The target is a pyrophosphatase from Pseudomonadota: MTLDEAADHCEQAWSSYAKRHGIRRDFNAFYLLKMQEELGELTRRYLEMTGGEYATKDGDALRKKFEGDCASVIGNALILARHFGVDITSKILEKFPAE

The starting binder is a nanobody, numbered sequentially along its chain: EVQLQESGGGLVQAGGSLRLSCAASGRTSDIRDMGWFRQAPGKEREFVAEIYLRIGVIYYADSVKGRFTISRDNAKNTVYLQMNSLKPEDTAVYYCAAVEESFADFDYWGQGTQVTVSS

Modelled complex:
């Protein structure tokens, strides 16, 4: 799966929900706010998984949720880029040159 | 698990108001979004309103925008639907819904509460 194919999948999942329920998503700042929420959730999950007083007996379940939160952060970033018309593949190559 | 319980439904005359409540219980810490849906007899269930709990973003169906208000009580795991200027076409069973994943359909549903608007 290429990065563009992953972005297509995430965008389709996101748009399908709104289409099925007739939701107009006309608040552009939503995508930035949602990105902040997803990052906060990933952070919270990490602390639950590794923090002393936050640690629980459900380590496998927390690990699965942590992995899902990683996917949510990446998926939201791809959706945000598509919403604002950013060619994310080109920008990644530009920001993280091999040399 | 998460359990959702609606209340506040009833019979009201056109032009009147009702306030629905949805109380969430169980493992509520993972709930990201909550919303209201409705279903009239012989019709598909339709979206009414949703709130993204952690960021406060709210969306409404066009048919209720300006008349209905979704809100939450931060001290309780409760979401409200204030319904003003009610019309006979608002008659339906109203369902509360909740989801843990923002990209998925709602996972948890209440039993529903009947709202009947007489003309």
């Amino acid at each position: 799966m290429t990065l563009d194919e992953a972005a297509d999948h995430c965008e389709q999942a996101w748009s399908s929900y709104a289409k099925r329920h007739g939701i107009r998503r006309d608040f552009n700042a939503f995508y930035l706010l949602k990105m902040q929420e997803e990052l906060g959730e990933l952070t919270r999950r990490y602390l639950e998984m590794t923090g002393g007083e936050y640690a629980t007996k459900d380590g496998d379940a927390l690990r699965k949720k942590f992995e899902g939160d990683c996917a949510s952060v990446i998926g939201n970033a791809l959706i945000l880029a598509r919403h604002f018309g950013v060619d994310i593949t080109s920008k990644i190559l530009e920001k993280f040159p091999a040399e | 698990e998460v359990q959702l319980q609606e209340s506040g439904g009833g019979l009201v005359q056109a032009g009147g108001s009702l306030r629905l409540s949805c109380a969430a219980s169980g493992r509520t810490s993972d709930i990201r979004d909550m919303g209201w849906f409705r279903q009239a007899p012989g019709k598909e269930r339709e979206f009414v309103a949703e709130i993204y709990l952690r960021i406060g973003v709210i969306y409404y169906a066009d048919s209720v925008k300006g008349r209905f208000t979704i809100s939450r009580d931060n001290a309780k795991n409760t979401v409200y639907l204030q319904m003003n200027s009610l019309k006979p076409e608002d008659t339906a069973v109203y369902y509360c819904a909740a989801v843990e994943e923002s990209f998925a359909d709602f996972d948890y549903w209440g039993q529903g509460t009947q709202v009947t608007v007489s003309s």

All the structures and binding outcomes described here come from prediction, not from measurement.

## Variant 1: Y52R/R54P

Both replacements fall in the binder's CDR2 loop. Y52 rests against target F30 and K34, while R54 lies along target E37 and forms a salt bridge with E41, near the like-charged R44.

The pair is predicted to diminish binding sharply, so the starting design remains the parent sequence. No reliable complex emerges. Arginine at 52 may be repelled by target K34, and proline gives up a salt bridge while constraining the backbone, but either could be responsible.

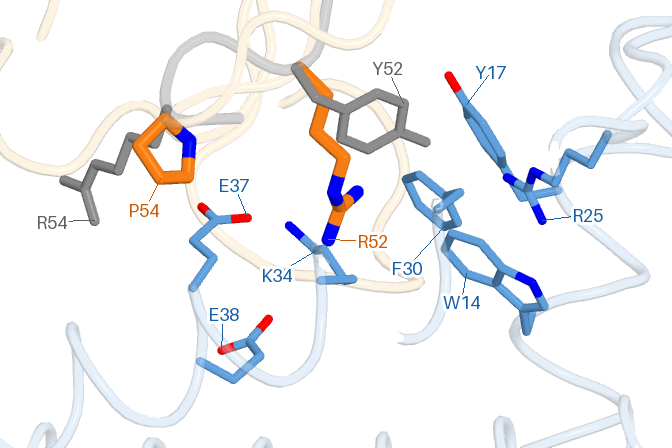
Y52R/R54P is laid onto the parent's pose, with old side chains in gray, new ones in orange and target residues, including F30, K34 and E37, in blue. These views use one predicted model apiece and draw its polar contacts as dashes; the description keeps to bonds found in a majority of the models.

## Variant 2: R32H

Binder R32, in CDR1, forms salt bridges with target E37 and E38 and leans on E41, with the positive K34 nearby.

Computed binding goes down steeply, and the nanobody can no longer be placed with confidence. Histidine is shorter than arginine and mostly uncharged, so it probably cannot engage this acidic cluster.

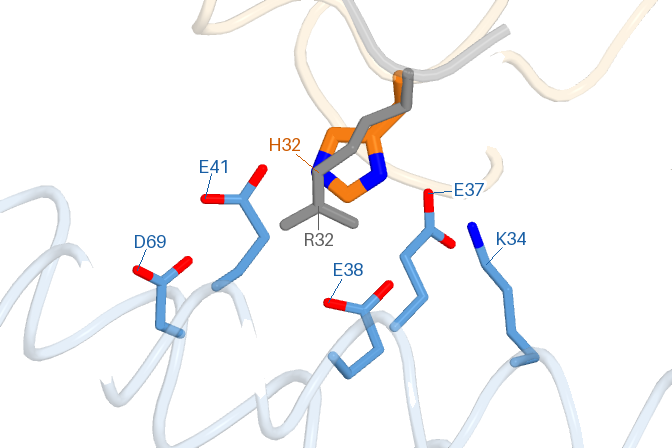
R32H is shown with target K34, E37, E38, E41 and D69.

## Variant 3: Y52F/R54K

In CDR2, Y52 loses its hydroxyl beside target F30 and K34. R54, which touches target E37 and pairs with E41, takes a different positive side chain.

This variant scores above the starting design and becomes the parent sequence. F52 stays against target F30, and K54 keeps the salt bridge while lying along both E37 and E41. In CDR1, the backbone of S29 gains a hydrogen bond to target R44, and R32 adds a salt bridge to E41. Slimmer side chains with the same ring and charge may let both loops settle closer, though neither replacement is tested alone.

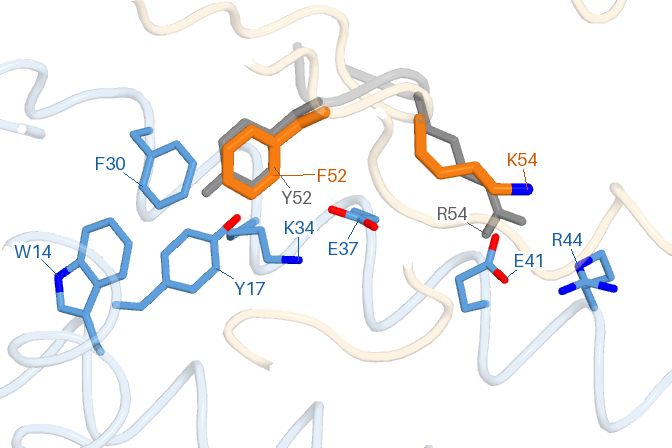
Y52F/R54K is shown with target residues including F30, K34, E37 and E41.

## Variant 4: K54R/F106Y

Binder K54, in contact with target E37 and E41, returns to arginine. F106, a CDR3 residue resting on target H21, gains a hydroxyl.

Computed binding goes down, and the parent sequence is kept. Y106 still meets target H21 and R54 still pairs with E41, but it lies less closely against that glutamate. The links from binder S29 to target R44 and from binder R32 to target E41 disappear. This hints that lysine fits better at 54, although Y106 may share the cost.

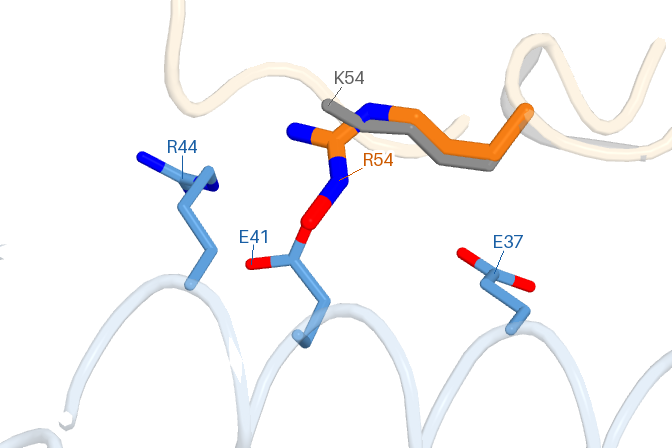
K54R is shown with target E37, E41 and R44.

## Variant 5: S102I/F103L

In CDR3, S102 hydrogen-bonds to target K34 and E38, and F103 nestles among target W14, Y17, F30, K34 and I79.

The variant scores far below the parent sequence. I102 touches target E38 and S72 without the hydrogen bonds, L103 reaches only W14 and Y17, and binder S29 loses its bond to target R44. Both a greasy group beside a charge and a less well filled pocket are plausible causes.

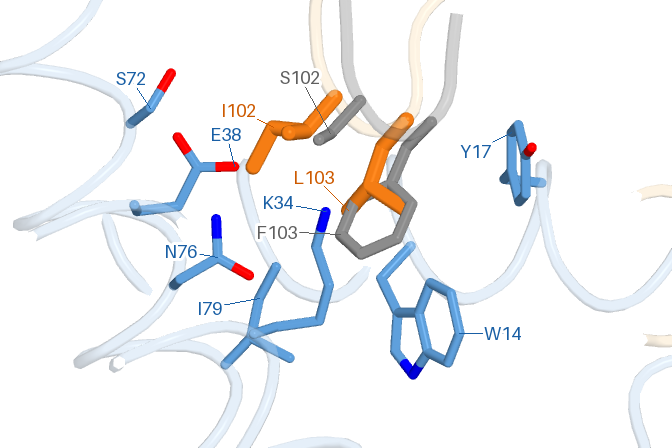
S102I/F103L is shown with target residues including W14, Y17, K34, E38 and S72.

## Variant 6: R32K/K54N

In the parent sequence, R32 forms salt bridges with target E37, E38, E41 and D69, and binder K54 also pairs with E41.

These replacements are predicted to diminish binding and are dropped. K32 retains only the bridge to target E38, while N54 touches and hydrogen-bonds to E37 but has no charge to offer E41. Arginine's broad guanidinium group can probably serve several carboxylates better than lysine's amine, though the lost charge at 54 may matter too.

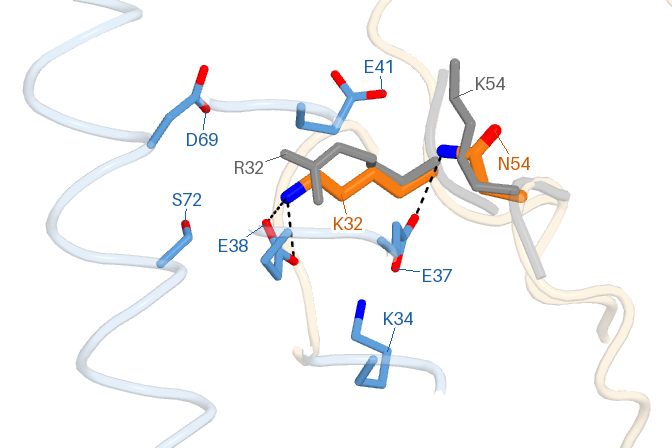
R32K/K54N is shown with target residues including E37, E38, E41 and D69.

## Variant 7: F103Y

This replacement adds a hydroxyl to the CDR3 ring that sits among target W14, Y17, F30, K34 and I79.

Computed binding is essentially unchanged, and the parent sequence keeps F103. Y103 holds on to target W14, Y17 and K34 and hydrogen-bonds to N76, but leaves F30 and I79. The polar gain seems to offset the nonpolar loss.

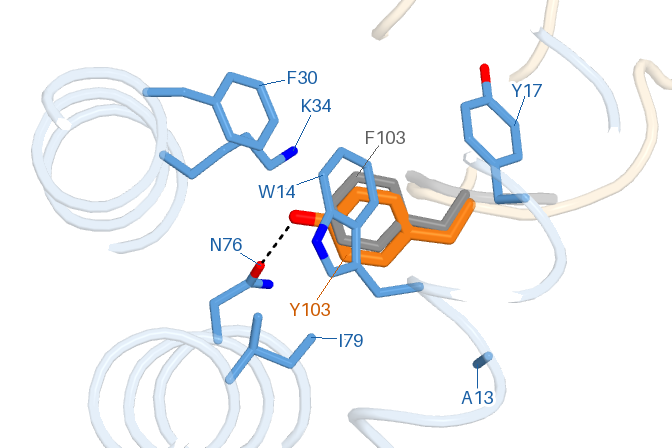
F103Y is shown with target residues including W14, Y17, F30, N76 and I79.

## Variant 8: D30M/A104Y

D30, in CDR1, forms salt bridges with target R44, R45 and K65. A104, in CDR3, only grazes target Y17 and R20.

The variant scores far below the parent sequence and yields no dependable complex. Methionine cannot pair with the basic patch, and tyrosine may crowd the space around 104, but the two effects cannot be separated.

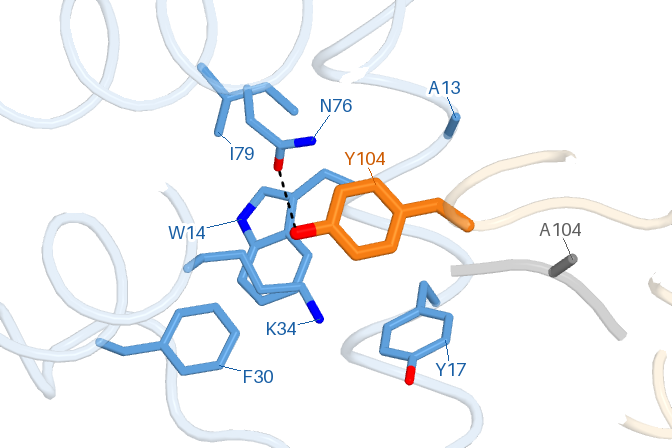
A104Y is shown with target residues including A13, W14 and Y17.

## Variant 9: D105Y

Binder D105, in CDR3, forms a salt bridge with target R20.

Tyrosine here is predicted to diminish binding greatly. Y105 lies against target Y17 and hydrogen-bonds to the backbone of A13, and the nanobody shifts. Binder E50 leaves target Y17 for a salt bridge with R25, and binder S29 releases target R44. The aspartate probably helps hold the original alignment, whose loss the new contacts do not repay.

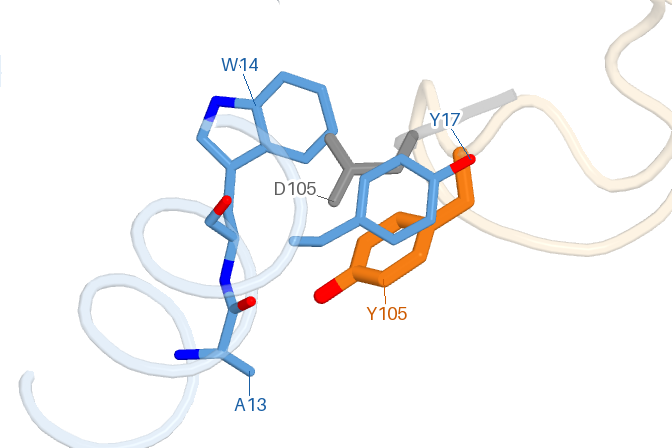
D105Y is shown with target A13, W14 and Y17, with the parent laid onto the new pose.

## Variant 10: D33Y/F103V

D33, in CDR1, makes only glancing contact with target Y17. Binder F103 occupies the pocket lined by target W14, Y17 and F30.

Computed binding goes down sharply, with no trustworthy placement of the nanobody. Valine is likely too small for the pocket, and a bulky ring at 33 could also collide with target Y17.

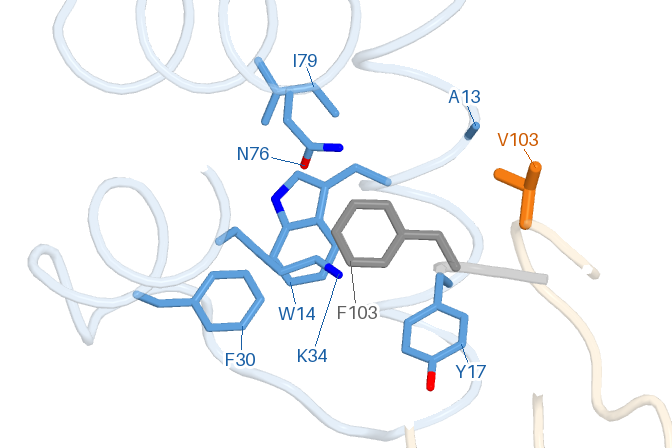
F103V is laid onto the parent's pose among target residues including W14, Y17, F30 and I79.

## Variant 11: D33N

Binder D33, at the edge of contact with target Y17, becomes a neutral amide of nearly the same size.

The replacement is predicted to boost binding and joins Y52F/R54K in the parent sequence. N33 hydrogen-bonds to target Y17, although binder I55 loses touch with target F30. Asparagine can donate as well as accept a hydrogen bond and costs less to bury than a charged aspartate, which may explain the gain.

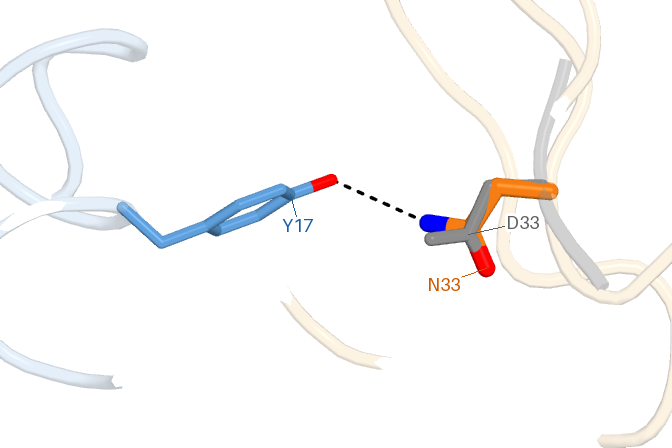
D33N is shown with target Y17.

## Variant 12: E50V/S102T

E50, in CDR2, lies against target Y17 and hydrogen-bonds to both Y17 and H21. Binder S102 bonds to target K34 and E38.

This variant scores below the parent sequence and is set aside. T102 preserves the serine's bonds, whereas V50 merely brushes target H21. Binder N33 picks up target H21, but binder F52 loses target K34, and F103 loses both F30 and K34. Removal of the glutamate's bonds looks the likelier cause, although it is not isolated.

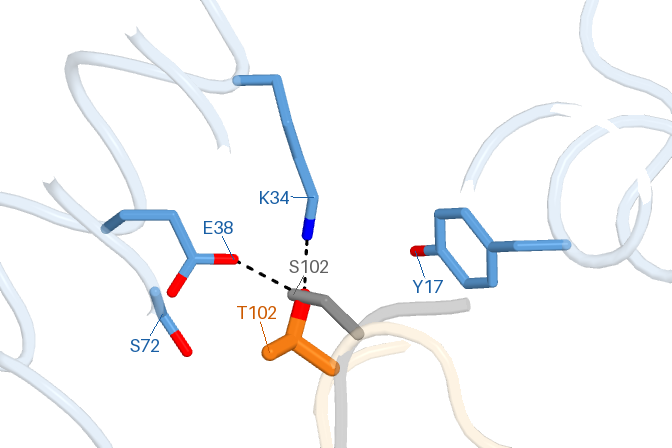
S102T is shown with target Y17, K34, E38 and S72.

## Variant 13: F103R

The ring of binder F103, surrounded by target W14, Y17, F30, K34 and I79, is exchanged for a long, positive side chain.

Computed binding goes down heavily, and no convincing complex forms. Burying a charge in a largely nonpolar pocket, next to target K34, is probably too costly.

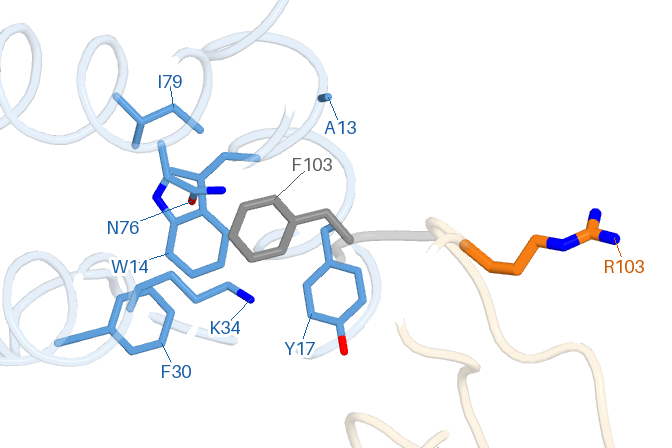
F103R is laid onto the parent's pose among target residues including W14, Y17, F30 and K34.

## Variant 14: R32W/F103Y

Binder R32 now pairs with target E37, E38 and D69, while F103 sits in the pocket around target W14 and Y17.

The variant scores far below the parent sequence, and its position on the target is uncertain. Because F103Y alone is neutral in an earlier parent sequence, suspicion falls on tryptophan, which brings bulk and no charge to the acidic cluster.

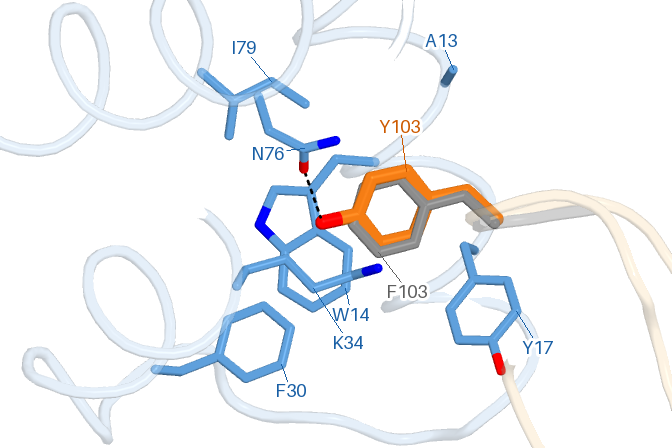
F103Y is shown with target residues including W14, Y17, K34 and N76.

## Variant 15: R27P/A104H

R27, in CDR1, sits near the like-charged target K65. A104, in CDR3, lightly touches target Y17 and R20.

Computed binding goes up, and both replacements enter the parent sequence. P27 makes no lasting contact, H104 still only skims target Y17 and R20, and binder I55 gains contact with target K34. Relief of charge repulsion or a stiffer CDR1 could help, but the contacts do not settle which replacement matters.

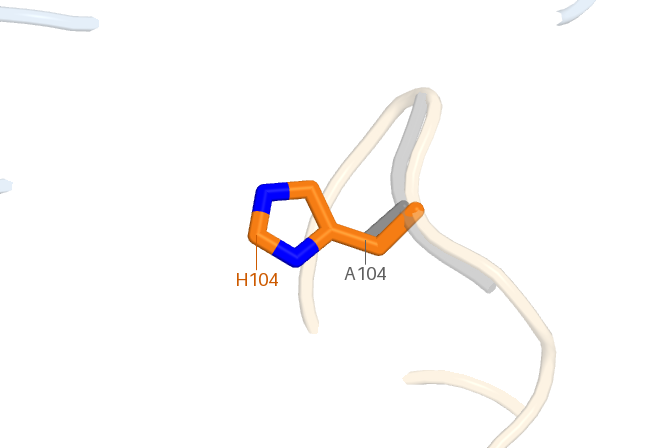
A104H is shown with no target residue near enough to be drawn.

## Variant 16: Y59T/F106W

Y59, in CDR2, rests on target I23, and F106, in CDR3, on target H21.

The pair is predicted to diminish binding markedly. T59 touches target G22 and hydrogen-bonds to the backbone of H21, while W106 covers R20 and H21. Binder F52 now meets target H21 and I23, and both N33 and E50 lose their bonds to target Y17. Shrinking one side chain while enlarging the other seems to rearrange the interface at the expense of that polar network.

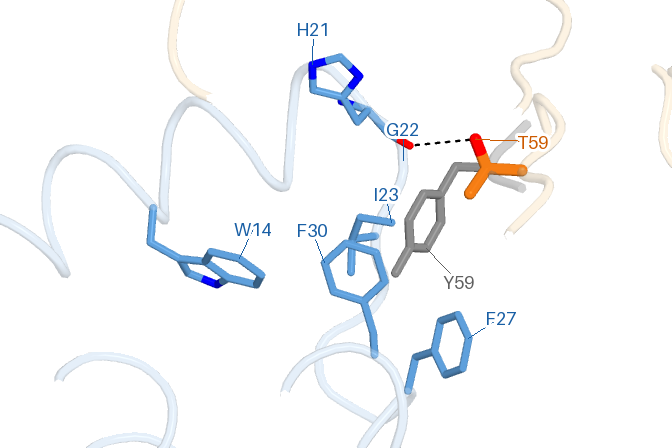
Y59T is shown with target residues including H21, G22 and I23.

## Variant 17: S29N/H104Y

S29, in CDR1, hydrogen-bonds through its backbone to target R44. Binder H104 has only marginal contact with target Y17 and R20.

Computed binding goes down sharply, leaving no reliable complex, and the parent sequence stands. Tyrosine at 104 accompanies the same result in variant 8, which suggests that it is too large there, but each time a CDR1 replacement comes with it.

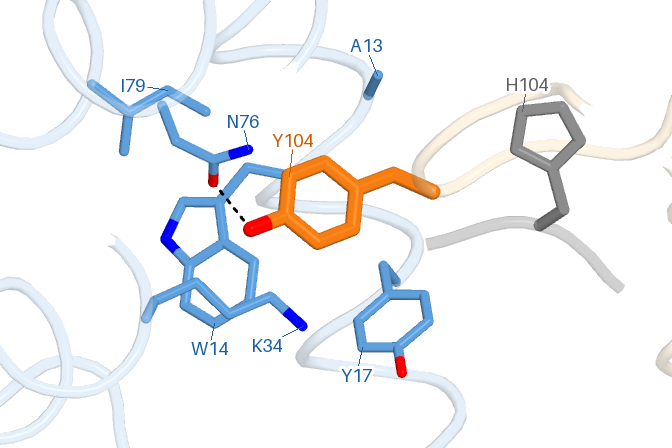
H104Y is shown with target residues including A13, W14 and Y17.

## The final design and what the target favors

The best design is variant 15, which carries R27P/D33N/Y52F/R54K/A104H. It scores far above the starting design, and its interface is predicted with confidence.

Its sequence is: EVQLQESGGGLVQAGGSLRLSCAASGPTSDIRNMGWFRQAPGKEREFVAEIFLKIGVIYYADSVKGRFTISRDNAKNTVYLQMNSLKPEDTAVYYCAAVEESFHDFDYWGQGTQVTVSS

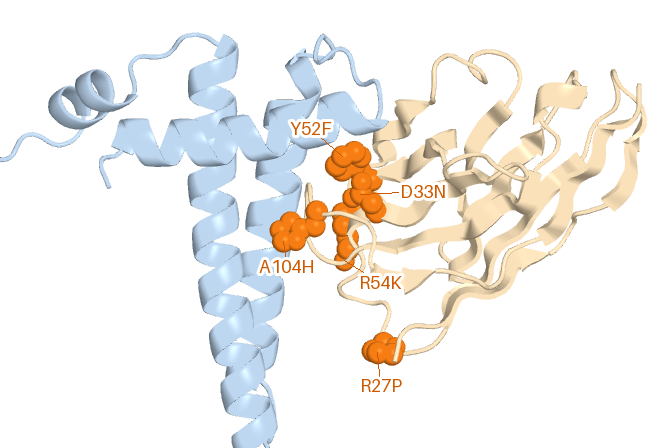
The final complex is shown with the target in pale blue, the binder in pale orange and the side chains of R27P/D33N/Y52F/R54K/A104H as orange spheres.

The predictions favor a binder that matches the charged patches on the target's helices. That means arginine at 32 for target E37, E38 and D69, and a positive residue at 54, probably best lysine, for target E41. Aspartate at 30 faces target R44, R45 and K65, and aspartate at 105 pairs with target R20.

They also favor phenylalanine or tyrosine at 103 in the pocket around target W14 and Y17. The best design keeps further rings at 52, 59 and 106, against target F30, I23 and H21 respectively. Polar side chains complete the fit: asparagine at 33 and glutamate at 50 for target Y17, and a small hydroxyl-bearing residue at 102 for target K34. Proline at 27 and histidine at 104 are favored as a pair, despite making little contact.

The clearest things to avoid in the binder are histidine at 32, arginine at 103 and tyrosine at 105. Paired replacements also cast doubt on lysine or tryptophan at 32, smaller aliphatic residues at 103, tyrosine at 104, and changes that break the hydrogen bonds to target Y17.